Nanobody swaps against a DUF3783 domain-containing protein

The target was a DUF3783 domain-containing protein from the bacterial genus Anaerocolumna, possibly one domain of a longer chain. The binder was a nanobody of 114 residues, and both chains are numbered sequentially from their first residue.

Target sequence: MKETIVLFNIPVREKRLKIGKALLPLGIAVKAADKKDYLQSIDYLAGYKDMSGIKDIYDGSELEGEMIVMAGLSGAKMETVLTALKKAGVQKTCLKAVLTDTNRFWTAPELYEELIKEYNKMNEQP

Starting nanobody sequence: DVQLQESGGGLVQAGGSLRLSCAASGSTVSNGMWGWWRQAPGKEREFVARIAVPRGTLLADSVKGRFTISIDSAENTLALQMNRLKPEDTAVYYCFAGDGNQYWGQGTQVTVSS

Folding the sequences together gives this model.
């Protein structure tokens, strides 16, 4: 499985380039998803195109915030990537996920909604 | 390994209905993604519908309002109810299952006559 980072709703080009630059020495592919492709599965957007894509165009709302999906990374490399993302200006408000056997077939809006539910659950303490 | 077997295809007049079924063995339909793709002669395989358990359903624009997808977890089967069929729906319909790996059925022919 190729090591890949997929960026969702990071509209500022300079920020995307900074992320790519930070990850390039690690040999990690960086892909920026386009909202028009949000009907595709996460793994399709990450480059795992073994199944046919969906030809219809997503015409819904953009995600409410930034999201990054990390695919194919070892645990040690995951920590290095998270550090590099922080140095590139990715803030804690950016939701981050690992691609799993469960979520790889979800769409970006579906994954984002799950991540926001988990984030809210963890931060419901008084 | 998962094995998928489609059934329910056939010849039907335009405006009619068919129900396709896909039986899975070796894994459950209650986890992962299950769906239907179709391929008409001379065309690429195209998306029809899928369920990503537990998230929900997605249908191609061309079949919305006419097709319904469902899972029977107890029978480990995926179904596609096809109503108001059109000649443009004529294709081989393939069941797909994804649970980290990808599995395809052999296909079932649906022919819609005008």
């Amino acid at each position: 499985m190729k090591e890949t980072i997929v960026l969702f709703n990071i509209p500022v080009r300079e920020k995307r380039l900074k992320i790519g630059k930070a990850l390039l020495p690690l040999g990690i592919a960086v892909k920026a998803a386009d909202k028009k492709d949000y009907l595709q599965s996460i793994d399709y957007l990450a480059g795992y195109k073994d199944m046919s894509g969906i030809k219809d165009i997503y015409d819904g709302s953009e995600l409410e915030g930034e999201m990054i999906v990390m695919a194919g990374l070892s645990g040690a490399k995951m920590e290095t990537v998270l550090t590099a993302l922080k140095k590139a200006g990715v803030q804690k408000t950016c939701l981050k996920a690992v691609l799993t056997d469960t979520n790889r077939f979800w769409t970006a809006p579906e994954l984002y909604e799950e991540l926001i539910k988990e984030y809210n659950k963890m931060n419901e303490q008084p | 390994d998962v094995q998928l077997q489609e059934s329910g295809g056939g010849l039907v007049q335009a405006g009619g209905s068919l129900r396709l079924s896909c039986a899975a063995s070796g894994s459950t339909v209650s986890n992962g993604m299950w769906g239907w793709w179709r391929q008409a002669p001379g065309k690429e395989r195209e998306f029809v519908a899928r369920i990503a358990v537990p998230r929900g359903t997605l249908l191609a624009d061309s079949v919305k309002g006419r097709f319904t997808i469902s899972i029977d977890s107890a029978e480990n089967t995926l179904a596609l109810q096809m109503n108001r069929l059109k000649p443009e729906d004529t294709a081989v319909y393939y069941c797909f299952a994804g649970d980290g790996n990808q599995y395809w059925g052999q296909g079932t022919q649906v022919t819609v006559s005008s």

The structures and the binding effects alike were computed, and no laboratory measurement stands behind them. The site on the target combined loops, including the stretch from Tyr48 to Asp56, with helical residues such as Arg104, Phe105, Glu110 and Glu114. It offered greasy and aromatic surface (Leu39, Met51, Ile54, Phe105, Trp106) beside many acidic side chains, with a few basic ones nearby.

In the starting model, the nanobody's Arg50 and Arg55, both in CDR2, formed salt bridges with target glutamates. Met33 in CDR1, Phe96 in CDR3 and the framework residues Trp37 and Phe47 covered greasy target surface. This nanobody was the first baseline, and each design below was compared with the best one so far.

The first design carried one swap, R50K, in CDR2. It was predicted to destabilize the complex, and the baseline stayed. Arg50 had formed a salt bridge with the target's Glu110. The lysine model was too uncertain for its contacts to be read. Lysine is also positively charged, so loss of charge cannot explain the result.

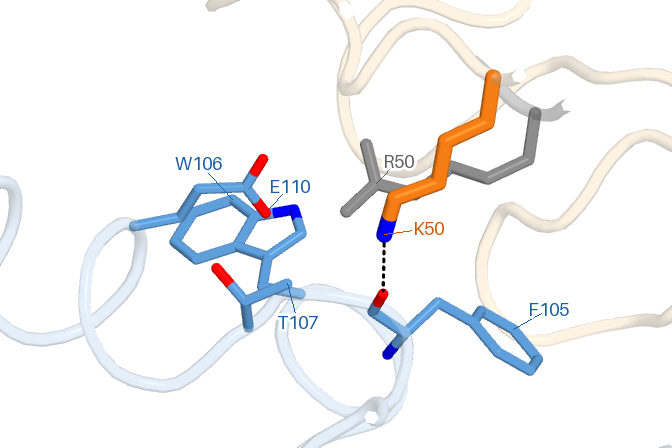
Close-up of R50K, with the old side chain in gray, the new one in orange and target residues, including Phe105, Trp106 and Glu110, in blue. The close-ups each come from a single predicted structure, whose polar contacts are dashed; a bond that most other predictions lack is treated as absent in the text.

The next design combined R50K with V53F in CDR2 and G98N in CDR3. It ranked far lower than the baseline, which was kept. Val53 had only grazed the target's Trp106, and Gly98 had only grazed Phe105, while Arg50 had held Glu110. None of the new side chains could be placed reliably, so the drop cannot be divided among the three swaps.

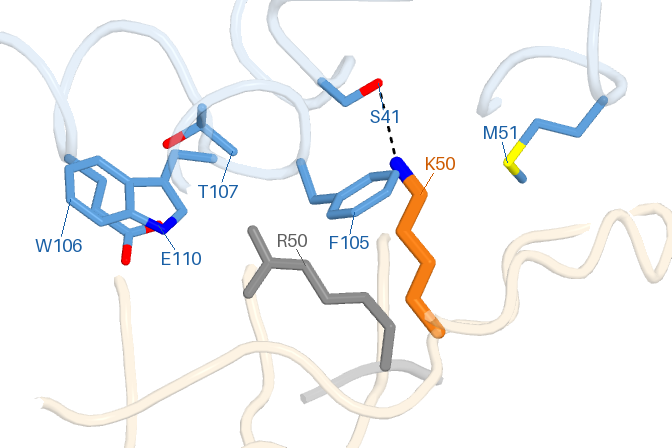
Close-up of R50K in the design that also carried V53F and G98N, near the target's Met51, Phe105, Trp106 and Glu110.

L58S in CDR2 and G98L in CDR3 were then tried together. The pair was predicted to destabilize the complex strongly, and the baseline was unchanged. Leu58 had rested against the target's Leu39, a greasy pairing that the small, polar serine would be expected to weaken. Leucine at 98 added bulk where glycine had made only slight contact with Phe105. With no dependable model of the pair, neither swap could be singled out.

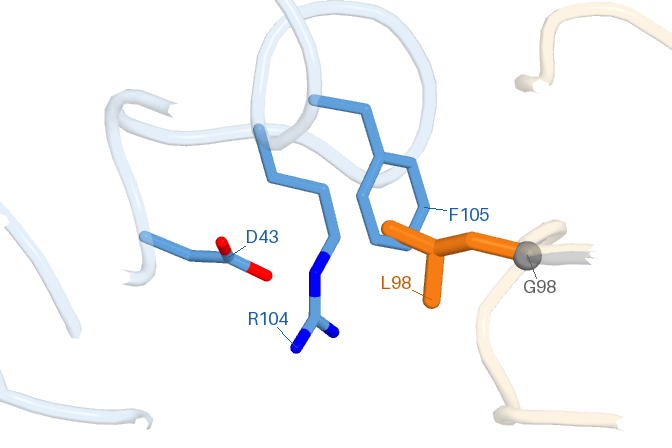
Close-up of G98L laid onto the earlier design's pose, near the target's Asp43, Arg104 and Phe105.

Another design joined A52Y in CDR2 to G100D in CDR3. Its predicted ranking fell far below the baseline, which stayed in place. Ala52 had touched the target's Trp106 only lightly, whereas the backbone of Gly100 had hydrogen-bonded to Arg104. The new contacts could not be read with any confidence. An aspartate near Arg104 might have looked favorable by charge, but that did not rescue the combination.

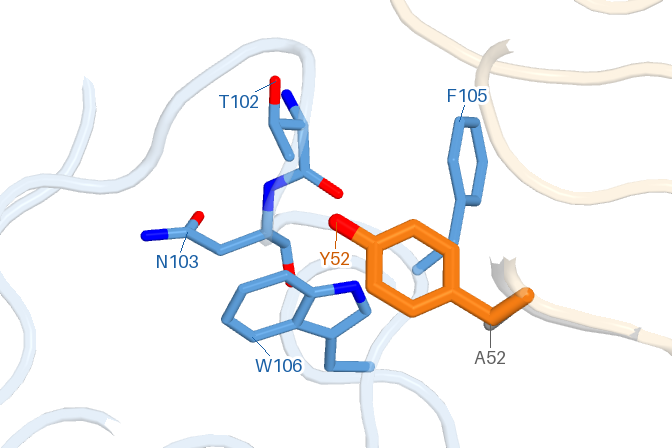
Close-up of A52Y laid onto the earlier design's pose, near the target's Thr102, Asn103, Phe105 and Trp106.

Three swaps came next: R50Y and A52I in CDR2, with G98V in CDR3. Together they were predicted to destabilize the complex by a wide margin, so the baseline held. Tyrosine has no positive charge with which to replace the salt bridge from Arg50 to the target's Glu110, a likely part of the loss. The model was again unsettled, and the effects of isoleucine at 52 and valine at 98 stayed hidden within the group.

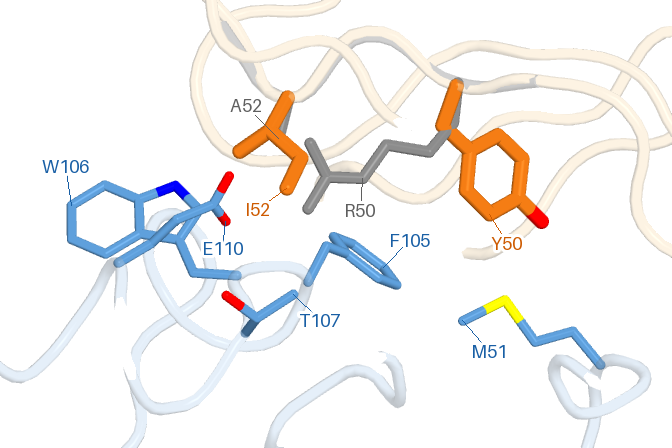
Close-up of R50Y and A52I laid onto the earlier design's pose, near the target's Met51, Phe105, Trp106 and Glu110.

R50H tested position 50 alone once more. Far lower in the predicted ranking, it left the baseline as it was. Arg50 had paired with the target's Glu110, and no trustworthy contacts could be assigned to the histidine. Histidine is smaller than arginine and often uncharged at neutral pH, so it was probably a weaker partner for the glutamate.

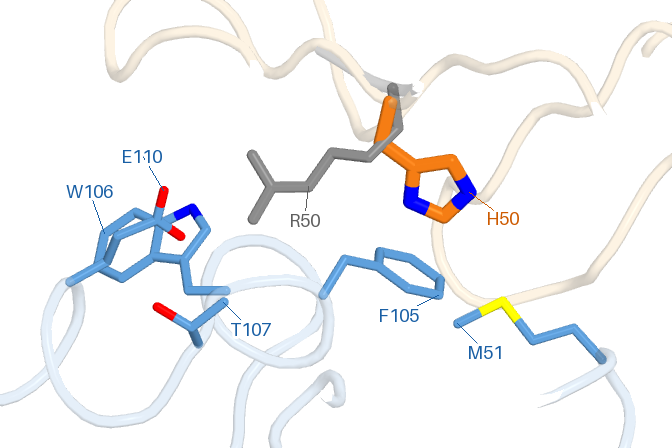
Close-up of R50H laid onto the earlier design's pose, near the target's Phe105, Trp106, Thr107 and Glu110.

The single swap Q102R lay in CDR3. It was predicted to stabilize the complex strongly and became the new baseline. Gln102 had only packed against the target's Asp50. Arg102 formed salt bridges with Asp43 and Asp50 and also lay against Tyr48, Met51 and Phe105. These gains came despite the nearby positive charge of Arg104 and the loss of Met33's packing on Met51. The likely reason is that a long, positively charged side chain suited this acidic patch better than a neutral one.

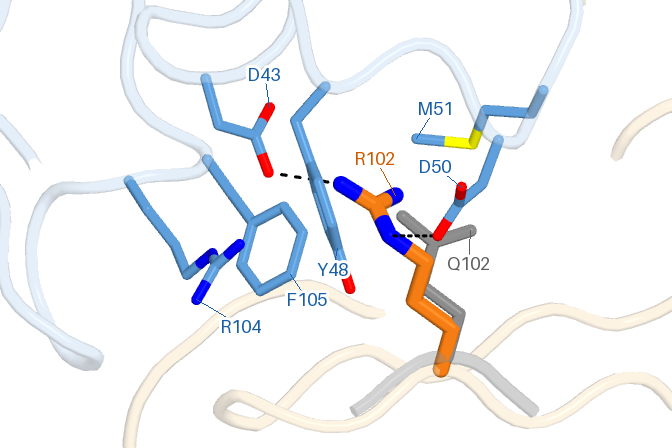
Close-up of Q102R, near the target's Asp43, Tyr48, Asp50, Met51, Arg104 and Phe105.

With Arg102 in place, a design paired F96W with G98T, both in CDR3. It ranked lower than the baseline and was not carried forward. Phe96 had packed on the target's Met51, but Trp96 kept no lasting contact. Thr98, by contrast, gained packing on Phe105, which Gly98 had merely brushed. The lost contact at 96 may have mattered, though the two swaps were not separated.

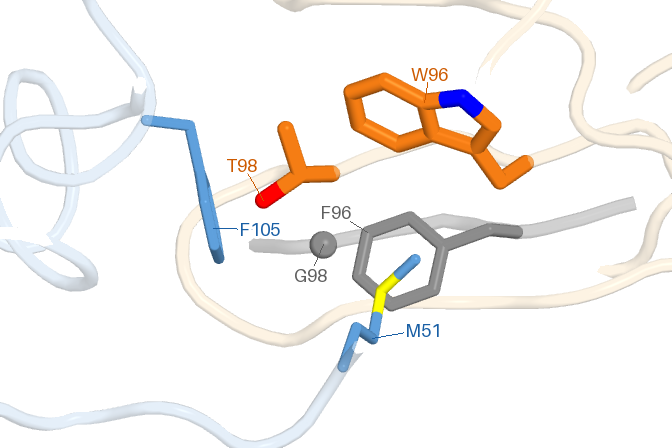
Close-up of G98T and F96W, near the target's Met51 and Phe105.

G100P and R102S, also in CDR3, formed the next design. The combination was predicted to destabilize the complex, and the baseline remained. Pro100 packed on the target's Asp101 and made a backbone hydrogen bond to Arg104, more than Gly100 had managed in this baseline. Ser102, however, lost both salt bridges to Asp43 and Asp50 and most of the packing around them. Its short, neutral side chain could not replace arginine's charge, the likelier source of the loss. New packing by Met33 on Met51 and by Phe96 on Phe105 did not make up for it.

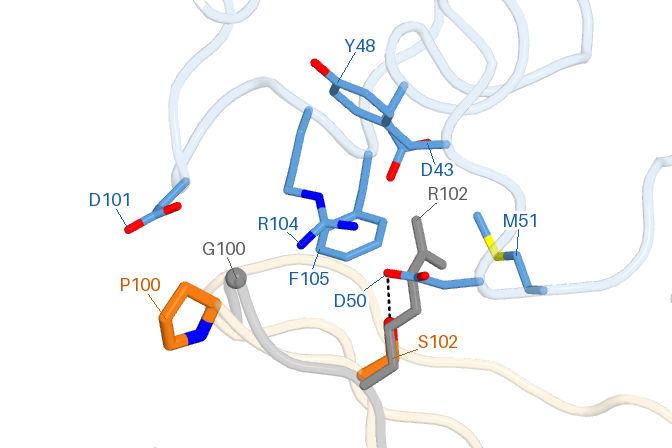
Close-up of R102S and G100P, near the target's Asp43, Asp50, Met51, Asp101, Arg104 and Phe105.

L58M exchanged one greasy CDR2 side chain for another. The predicted ranking hardly moved, and the baseline was retained. Leu58 had made light contact with the target's Leu39 and Ile54, while Met58 packed on Leu39. Elsewhere, Trp37 gave up packing on Met51 but packed on Ser52 and hydrogen-bonded to the backbone of Gly53, and Arg45 packed on Met51. The similar greasy character of leucine and methionine fits the small effect.

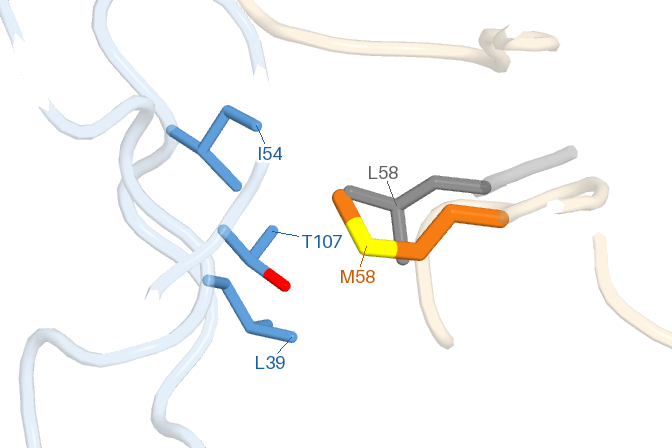
Close-up of L58M, near the target's Leu39, Ile54 and Thr107.

The following design made three CDR3 swaps: D99Y, N101S and R102Y. As a group they ranked lower, and the baseline stood. Residues 99 and 101 made only faint contact before and after, the former with the target's Asp101 and Phe105, the latter with Phe105. Tyr102 hydrogen-bonded to Asp43 and still packed on Asp50, Met51 and Phe105, but it could not form arginine's salt bridges. That missing charge is a plausible cause, though not an isolated one.

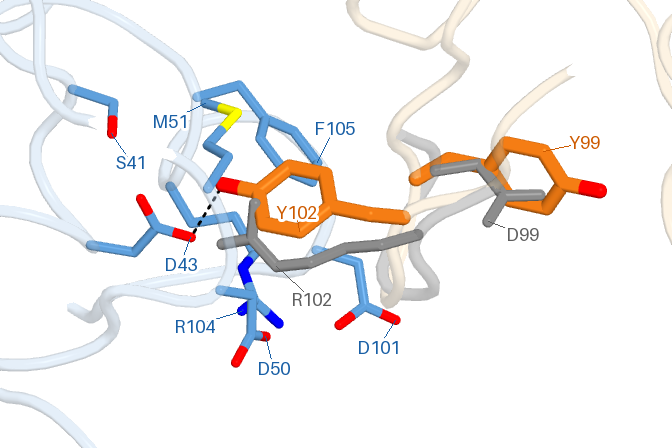
Close-up of R102Y and D99Y, near the target's Asp43, Asp50, Met51, Asp101 and Phe105.

G98D and G100E placed two acidic residues in CDR3. The pair was predicted to destabilize the complex, leaving the baseline in force. Asp98 gained a salt bridge with the target's Arg104 and packed on Phe105, yet Glu100 sat near the like-charged Asp101. Repulsion there may have outweighed the gain, although the swaps were tested only together.

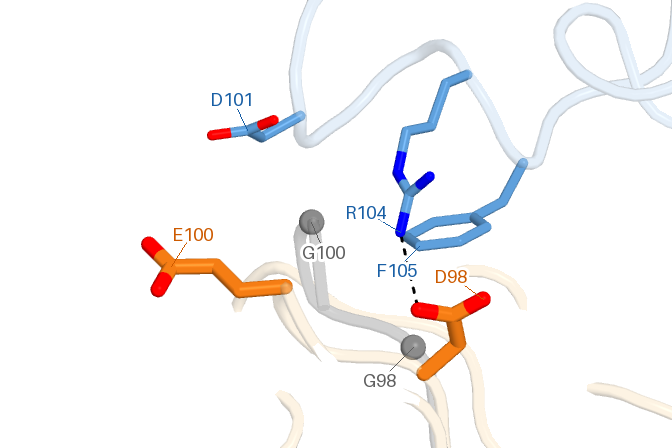
Close-up of G100E and G98D, near the target's Asp101, Arg104 and Phe105.

P54R altered the tip of CDR2. It was predicted to leave stability about the same, and the baseline was kept. Pro54 had only skimmed the target's Trp106, and Arg54 found no lasting partner. With so little contact in either version, a small effect is unsurprising.

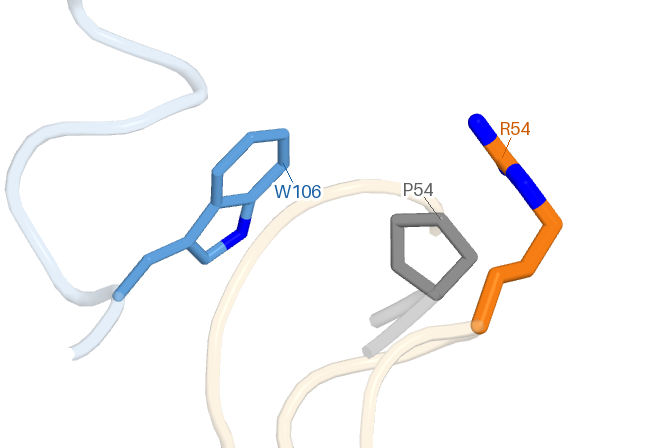
Close-up of P54R, near the target's Trp106.

M33A in CDR1 and D99K in CDR3 were combined next. This design was predicted to stabilize the complex and became the new baseline. Ala33 kept the packing on the target's Phe105 that Met33 had made, and Lys99 still touched Asp101 and Phe105 only lightly. Around them, Trp37 packed on Ser52, Arg50 hydrogen-bonded to the backbone of Phe105, and Gly100 formed a backbone-to-backbone hydrogen bond with Asp101. Replacing a negative charge near Asp101 with a positive one may have helped, but the two swaps cannot be told apart.

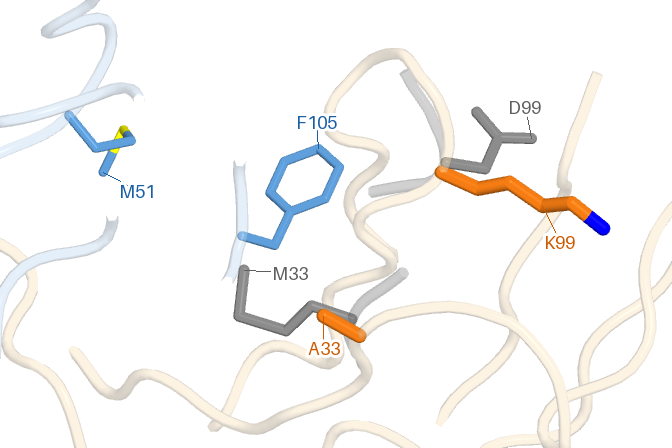
Close-up of M33A and D99K, near the target's Met51 and Phe105.

Another three-part design held W34V in CDR1 with A52I and R55F in CDR2. It ranked higher than the baseline and replaced it. Residue 34 had no lasting target contact in either form. Ile52 packed on the target's Phe105 and Trp106, where Ala52 had barely reached Trp106. Phe55 kept arginine's packing on Trp106, Glu110 and Glu114 but gave up the salt bridge with Glu114. Added greasy contact with the aromatic pair may explain the gain, although no swap was isolated. A52I had also appeared in the failed trio with R50Y and G98V, so its effect cannot be read apart from its partners.

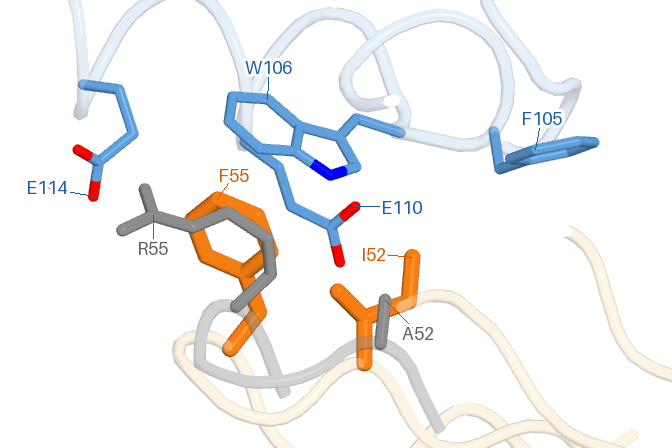
Close-up of R55F and A52I, near the target's Phe105, Trp106, Glu110 and Glu114.

On this baseline, I52Q in CDR2 was joined by G98V and G100N in CDR3. The result was predicted to destabilize the complex strongly, and the baseline did not change. The nanobody's placement shifted, and none of the three new residues kept a lasting target contact. Ile52's packing on Phe105 and Trp106 disappeared, as did Gly100's backbone hydrogen bonds with Asp101 and Arg104. Polar glutamine was probably a poorer match for the aromatic surface, but the shared blame cannot be divided.

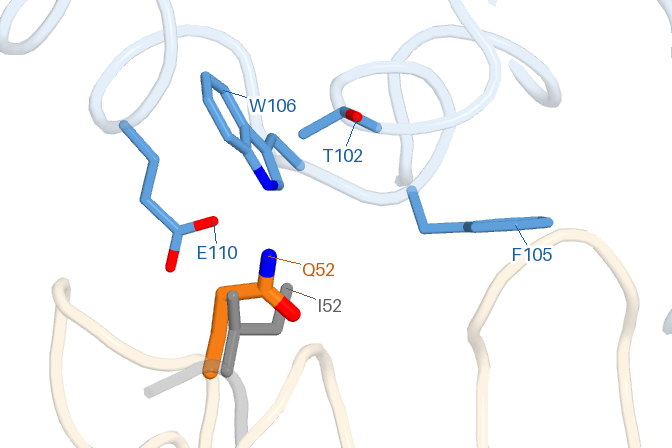
Close-up of I52Q, near the target's Thr102, Phe105, Trp106 and Glu110.

Three tryptophans were then introduced together: A33W in CDR1, I52W in CDR2 and G100W in CDR3. The design ranked far lower, and the baseline again remained. Ala33 and Ile52 had packed on the target's Phe105, and Gly100 had supplied its two backbone hydrogen bonds. No reliable arrangement emerged for the tryptophans. Their bulk may have been hard to fit, even beside aromatic target residues.

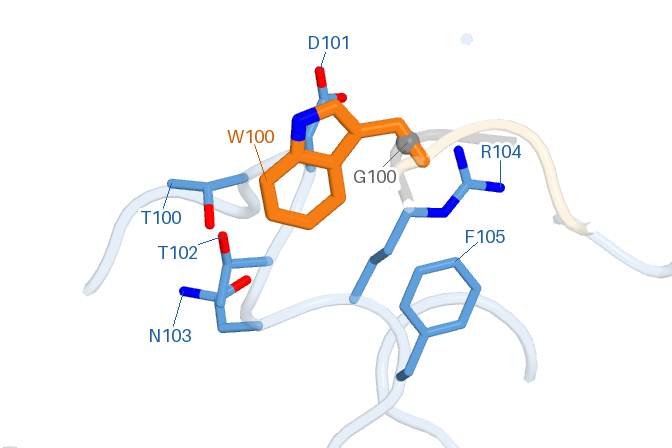
Close-up of G100W laid onto the earlier design's pose, near the target's Asp101, Thr102, Arg104 and Phe105.

The best design overall was therefore the one that added W34V, A52I and R55F to Q102R, M33A and D99K. It ranked far above the starting nanobody, and its interface was modelled with confidence.

Final nanobody sequence: DVQLQESGGGLVQAGGSLRLSCAASGSTVSNGAVGWWRQAPGKEREFVARIIVPFGTLLADSVKGRFTISIDSAENTLALQMNRLKPEDTAVYYCFAGKGNRYWGQGTQVTVSS

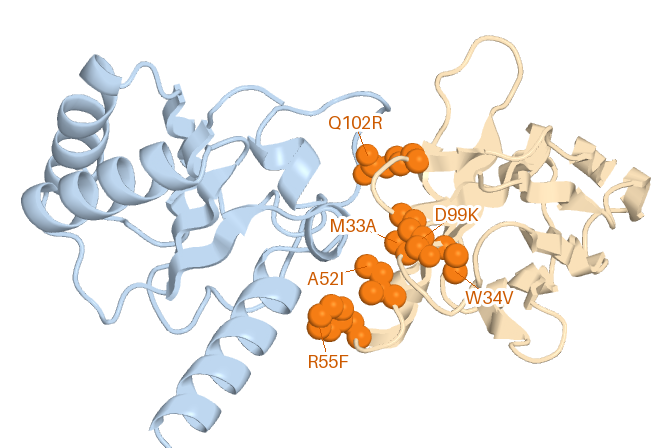
The whole final complex, with the target in pale blue, the binder in pale orange and the side chains that differ from the start shown as orange spheres.

Taken together, the predictions favor a binder that meets this target's acidic patches with arginine and its aromatic surface with greasy side chains. The clearest position was 102, where arginine reached Asp43 and Asp50. Glutamine ranked far lower there, and the designs with serine or tyrosine also fell behind, though each carried other swaps. Position 50 likewise favored arginine, facing Glu110. Lysine and histidine each ranked lower alone, so positive charge by itself did not appear to be enough.

At position 52, isoleucine's packing on Phe105 and Trp106 accompanied a gain, while the designs with tyrosine, glutamine or tryptophan fell far behind. Phenylalanine at 55 and alanine at 33 also belonged to improved designs, as did lysine at 99, but none of these was tested alone. Position 58 accepted leucine or methionine, and position 54 tolerated proline or arginine with little change.

The predictions give reason for caution with glycines 98 and 100. Every design that replaced either one ranked lower, even when the new residue gained a contact, yet neither position was tested by itself. Keeping Gly100 also preserved its backbone hydrogen bonds in the final model. What the predictions advise against most clearly is giving up arginine at 50 or 102. With less certainty, they also disfavor acidic side chains near Asp101 and bulky residues crowded around Phe105.